# Two Helices Against a CYTH Domain: Matching a Mixed Surface

## The problem the surface poses

The target is a CYTH domain-containing protein from an unclassified member of the Elusimicrobiota. The patch addressed here is chemically mixed. Greasy side chains and tyrosines lie beside a serine, an aspartate and a lysine, and part of the site is loop and chain end, where a glycine offers a partner little except backbone. A binder must therefore bury hydrophobic surface and also satisfy polar groups. All structures and outcomes below are computed predictions; no assay stands behind them.

Target sequence: MNNFISNDVSLDVLDTESVLEVTSKNVLGFKKRFKFFNAHFEYKNFLGRKRKVYYSLIEKIYYDKNKIKIKLYGKMFAITLCGVENSGENYEKLKKLTGF

Starting design: GVKKIKKQINKIKKKIKKAVKKYKKAKKGGKKGKKLAKKISEKISIYLRQIAILLKLLEKAAKKLSKKARKDIKMIVIMLKNLIKRIKKLLKQ

The two are predicted to dock like this:
């Protein structure tokens, strides 16, 4: 039974489906899919292993030379999404989703 | 782990506190202040969603801990749930 009259804040929030998916394509044509959820994003690294990055770990998100760049705290280099279709539009959607 | 999730929660909590301070200041302004306050309130709502998800992860991770450690985590969850409630009330004014 849903008890939305509770005296405490409900934690009934879902983060099981992606809200935005972006495909990056490097200069060699290899594609990498980024799935953005309400609190984190996921991608596969070069070893094919799934990685989760929570938005709280993001220092900044910026747009440079048609590339979407995600800089994490404590990392020297930003995660760079190259060759994204409608990259400017997807950048704005990403900022709105993450609050950056 | 629990320590990592707590660090993530603290980073979002800092963003929320900073944004609420700016919201209260902007809300007292005139027409331009109200417009800015609305934009800030939208960001606060995004952060509240993010911290609520992290709290759920914290609760899930804490189930694997000892009774003593779970008690400490329960207190943190209660404090943050109360913070979320107060902020939601503030945004409705």

The binder is a lysine-rich minibinder of three helices, of which the first two face the target. In the starting model, helix 1 lies along the target's Y54, S56 and L57, with K11 against Y73. Helix 2 runs from G99, where I46 and Y47 sit, past A39 and Y55 to V13 and D15. Each round alters the reference, meaning the best design so far, and a variant replaces the reference only if it is predicted to bind better.

## Helix 1 along Y55 to I58, helix 2 at G99

The first round makes one change on helix 1, K15R. The K15R variant is predicted to gain a great deal of affinity for the target, and it becomes the reference. K15 makes only marginal contact with the target's I58 and F100. R15 hydrogen-bonds to the backbone of Y55, S56 and I58 and lies against S56 and F100. Both side chains are positively charged, so the likely advantage of arginine is its greater capacity for hydrogen bonds.

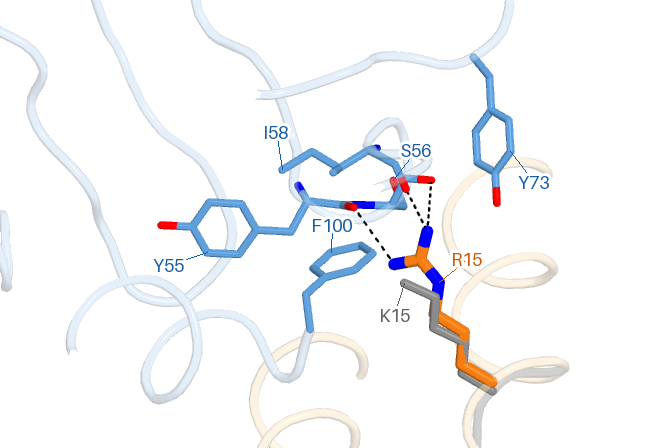
Close-up of K15R, with the old side chain in gray, the new one in orange and the target's residues, including Y55, S56, I58 and F100, in blue. Only one of the repeated predictions is pictured each time, with dashes for its possible hydrogen bonds; some don't hold up in repeat predictions, and the text doesn't count them.

The next round moves to helix 2 and pairs I46Y with Y47Q. Together, I46Y and Y47Q appear strongly detrimental to predicted binding, so the reference stands. In the reference, I46 rests on the target's T98 and G99, while Y47 touches G99 and hydrogen-bonds to its backbone. The variant's predicted placement is too uncertain for new contacts to be read, and the pair leaves open which change does the harm.

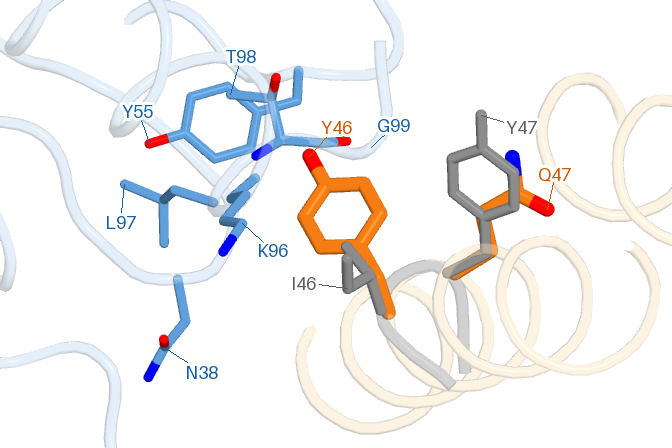
Close-up of I46Y and Y47Q, with the variant laid onto the earlier design's pose, near the target's T98 and G99.

Helix 1 then receives K7Y and K11M. The effect of K7Y and K11M on binding, judged against the reference, is predicted to be an improvement, and both are carried forward. K7 has no steady partner on the target, whereas Y7 lies against L57. K11 already meets Y73, and M11 keeps that contact while adding S56. Exchanging two charged side chains for an aromatic and a hydrophobic one probably suits this surface better, although the two contributions are not separated.

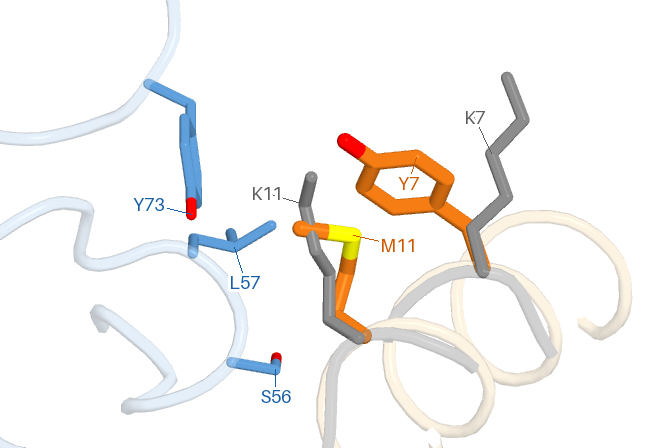
Close-up of K7Y and K11M beside the target's S56, L57 and Y73.

The following round combines I46Q and L54N on helix 2 with L91H on helix 3. Taken together, these changes may well bind the target less tightly than the reference, by the model's estimate, and they are dropped. Q46 gives up T98 and G99 for L97. L54 sits on the target's Y54, but N54 only grazes A39. Residue 91 meets nothing on the target before or after. Q8 also loses its hydrogen bond to S56. Polar side chains replacing hydrophobic ones may explain the decline, but the blame cannot be divided.

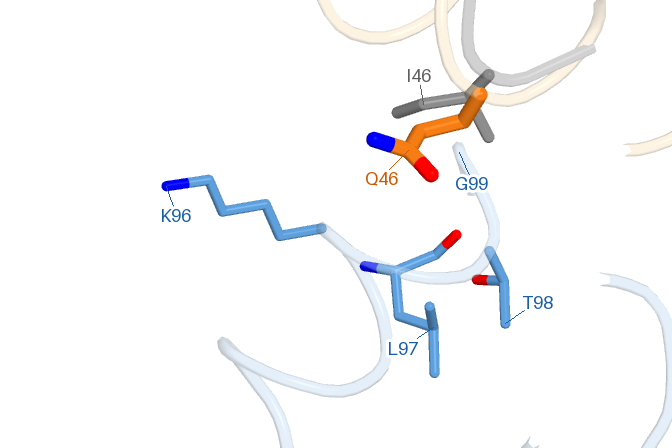
Close-up of I46Q beside the target's L97, T98 and G99.

## The outer helix and the middle of helix 1

K85R is a single change on helix 3. The K85R variant is predicted to keep the affinity of the reference, which is retained. Neither K85 nor R85 has a steady contact with the target, and the positive charge is unchanged, so a neutral result is unsurprising.

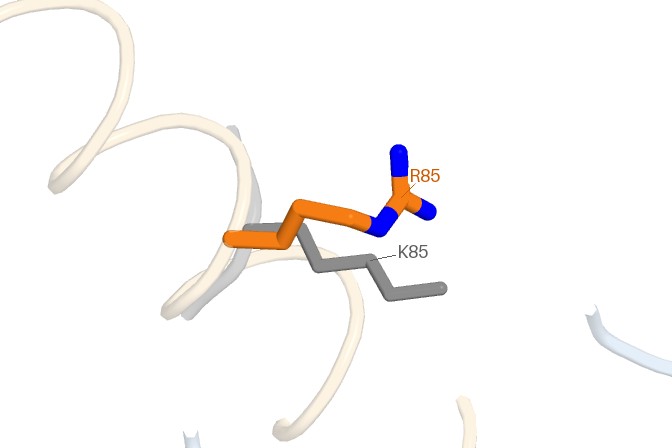
Close-up of K85R, with no target residue close enough to be drawn.

On helix 1, I12V trims one hydrophobic side chain to a slightly smaller one. I12V appears inconsequential for predicted binding, and the reference keeps I12. Both residues lie against the target's S56. The contact evidently survives the small loss of bulk.

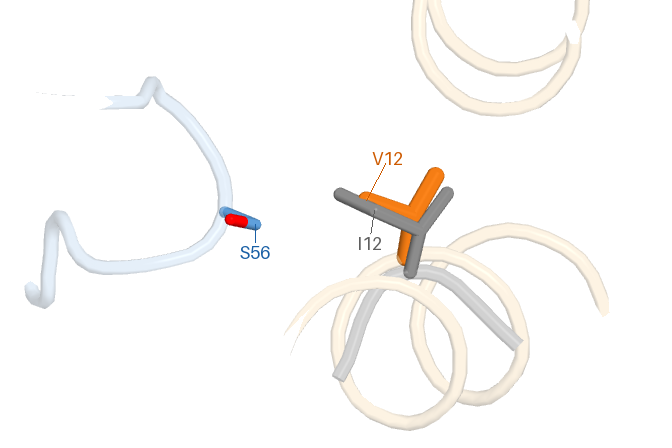
Close-up of I12V beside the target's S56.

## Helix 2 along the L11 to D15 loop

Three changes on helix 2 come next: K43H, I53A and E59W. Their joint effect on binding, judged against the reference, is predicted to be a large reduction, and none is kept. In the reference, K43 touches the target's G99, and I53 reaches V13, D15, N38 and A39. E59 has no steady partner. The variant has no reliable predicted pose, so its contacts cannot be compared. I53A removes much of a well-connected hydrophobic side chain, which may matter, but this round does not isolate it.

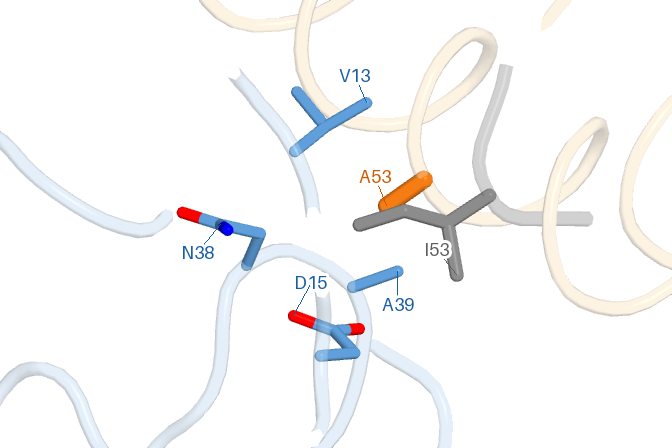
Close-up of I53A beside the target's V13, D15, N38 and A39.

K56M is tried alone. Taken alone, the K56M variant may well bind the target as tightly as the reference, according to the prediction, and the reference is unchanged. K56 hydrogen-bonds to the backbone of the target's V13; M56 instead lies against L11. A hydrophobic contact seems to make up for the lost polar one.

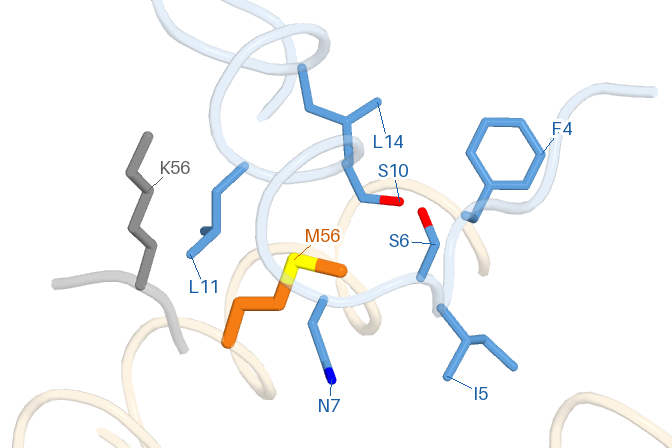
Close-up of K56M near the target's L11 and L14.

The next round joins Q8A on helix 1 to L54M and K56R on helix 2. The combined variant is predicted to gain affinity for the target, and all three changes enter the reference. Q8 touches Y54, S56 and L57 and hydrogen-bonds to S56. A8 keeps Y54, and its own backbone now hydrogen-bonds to S56. M54 holds the contact with the target's Y54, and R56 lies against V13. Nearby, I5 gains Y54 and M11 gains L57, while the binder's L57 leaves Y54. The added hydrophobic contacts on helix 1 may help, but no single change can claim the gain.

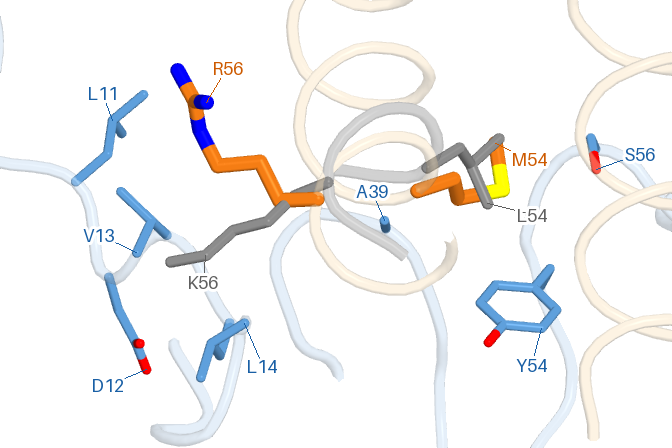
Close-up of L54M and K56R near the target's V13 and Y54.

V2A, R49N and E59Q are then made together. As a set, V2A, R49N and E59Q appear inconsequential for predicted binding, and the reference stays. Residue 2 has no steady contact in either version. R49 lies against the target's N38, while the shorter N49 scarcely reaches V13 or N38. Q59 comes only marginally near L11, and I46 loses T98. These small losses carry no visible cost in the prediction.

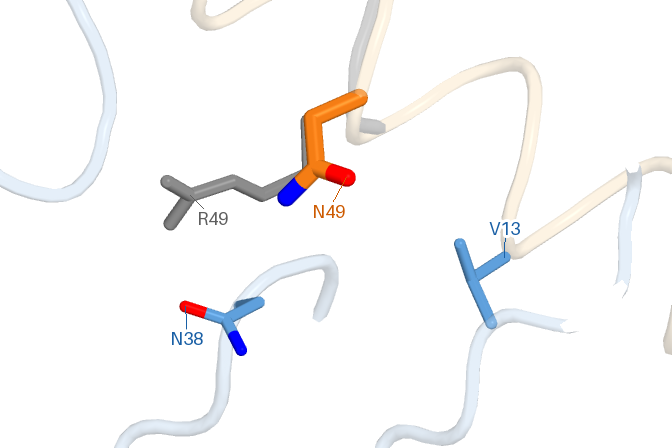
Close-up of R49N near the target's V13 and N38, with the old binder laid onto the new pose.

## Both helices at S56 and the chain end

This round sets I12L on helix 1 beside M79R and L80K on helix 3. The effect of the three on binding, judged against the reference, is predicted to be neutral, and none is adopted. L12 keeps the contact with the target's S56, and residues 79 and 80 have no steady target contact before or after. R49 loses N38, again without a visible penalty.

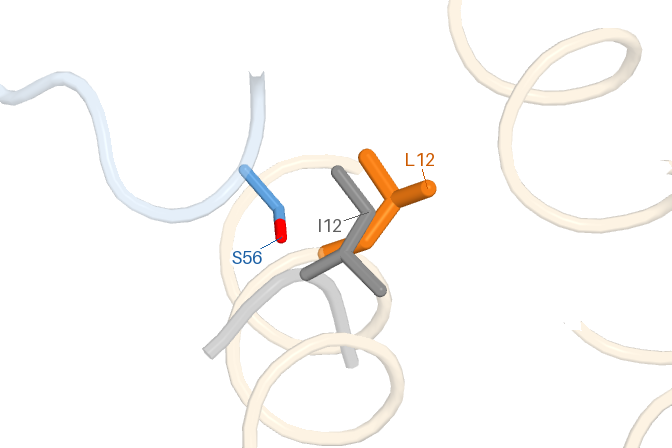
Close-up of I12L beside the target's S56.

I12L returns, now with I46Y. Taken together, I12L and I46Y may well bind the target much less tightly than the reference, on the model's prediction, and they are discarded. Y46 looks well placed: it touches T98 and G99 and hydrogen-bonds to the backbone of L97, T98 and G99. Yet the whole pose shifts. R15 loses its hydrogen bond to the backbone of Y55 and its contact with F100, and K43 leaves G99. Since I12L was neutral in other company, suspicion falls on I46Y, whose larger side chain may displace the binder.

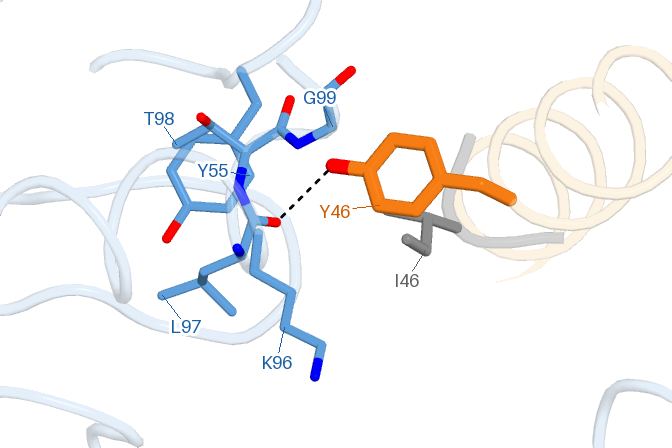
Close-up of I46Y beside the target's L97, T98 and G99.

Three neighbours on helix 2 change next: Q50F, M54R and R56E. The triple variant is predicted to lose much of its affinity for the target, and the reference survives. Q50 touches the target's A39 and Y55 and hydrogen-bonds to the backbone of T98, a bond phenylalanine's side chain cannot make. M54 sits on Y54, and R56 on V13. No dependable pose emerges for the variant, so the three effects remain entangled.

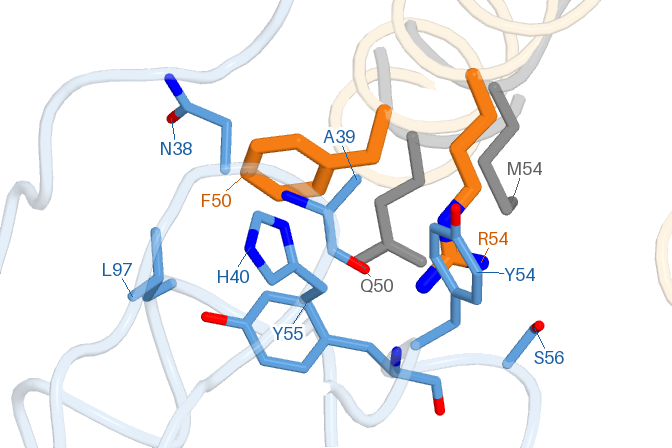
Close-up of Q50F and M54R near the target's A39, Y54 and Y55, with the variant laid onto the earlier design's pose.

I46Q is now made by itself. I46Q appears strongly detrimental to predicted binding, and I46 stays. The reference's isoleucine rests on T98 and G99; with glutamine, the predicted pose can no longer be trusted. A polar side chain probably suits this hydrophobic contact poorly.

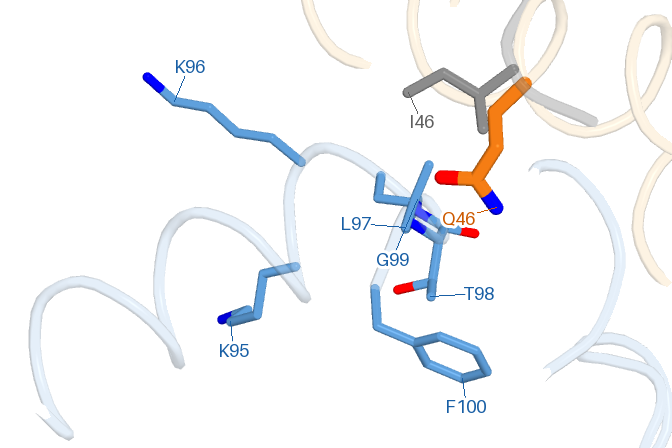
Close-up of I46Q near the target's T98 and G99, with the variant laid onto the earlier design's pose.

## Around K52 and Y54

L57E puts a negative charge on helix 2. The effect of L57E on binding, judged against the reference, is predicted to be neutral, so L57 remains. The binder's L57 lies against the target's L14. E57 comes near D15, which has the same charge, but also forms a salt bridge with K52 and a hydrogen bond to Y54. The favourable and unfavourable charges may roughly cancel.

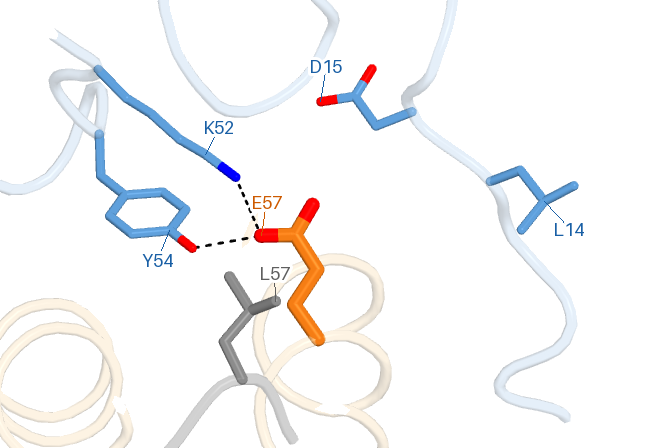
Close-up of L57E near the target's L14, D15, K52 and Y54.

On helix 1, A8T is made alone. Taken alone, the A8T variant may well bind the target far less tightly than the reference, as modelled, and A8 is kept. T8 touches S56 but loses the contact with Y54 and the backbone hydrogen bond to S56. The pose shifts, I5 leaves Y54, and M11 leaves S56 and L57. Those losses fit the outcome. Size alone does not explain it, because the bulkier Q8 was accommodated earlier.

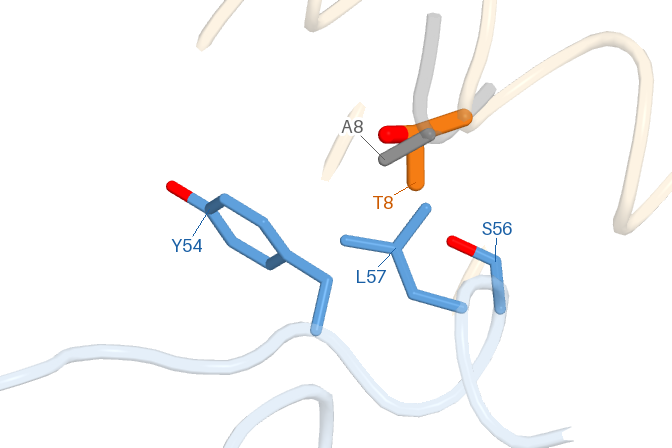
Close-up of A8T beside the target's Y54, S56 and L57.

The best design overall is therefore the reference carrying K7Y, Q8A, K11M, K15R, L54M and K56R. It is predicted to bind far better than the starting design, through a confidently modelled interface.

Final design: GVKKIKYAINMIKKRIKKAVKKYKKAKKGGKKGKKLAKKISEKISIYLRQIAIMLRLLEKAAKKLSKKARKDIKMIVIMLKNLIKRIKKLLKQ

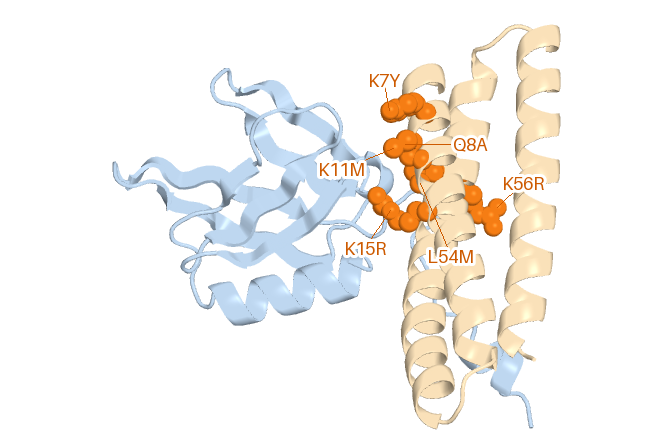
The whole final complex, with the target in pale blue, the binder in pale orange and the side chains that differ from the start as orange spheres.

## What this target wants from a binder

The predictions favor two helices that combine hydrophobic contact with a few well-placed polar groups. The clearest single gain is arginine at position 15, where it reaches the backbone of the target's Y55, S56 and I58. Position 46 calls for isoleucine against T98 and G99: glutamine fails there alone, and tyrosine fails in both combinations tried. On helix 1, the small A8 is favored over threonine, while its advantage over glutamine is untested in isolation. Tyrosine at 7 and methionine at 11 are favored as a pair, for contact with L57, S56 and Y73.

Other positions are more forgiving. Isoleucine and valine serve equally at 12, and leucine appears acceptable. Position 56 tolerates lysine or methionine and carries arginine in the best design; glutamate there appeared only in a failed combination. Position 57 accepts leucine or glutamate. At 54, leucine and methionine both hold the target's Y54, whereas asparagine and arginine occur only in losing sets, so avoiding them is prudent rather than proven. The same caution covers replacing Y47, Q50 or I53. Changes on helix 3 at 79, 80 and 85, away from the target, are expected to matter little to binding.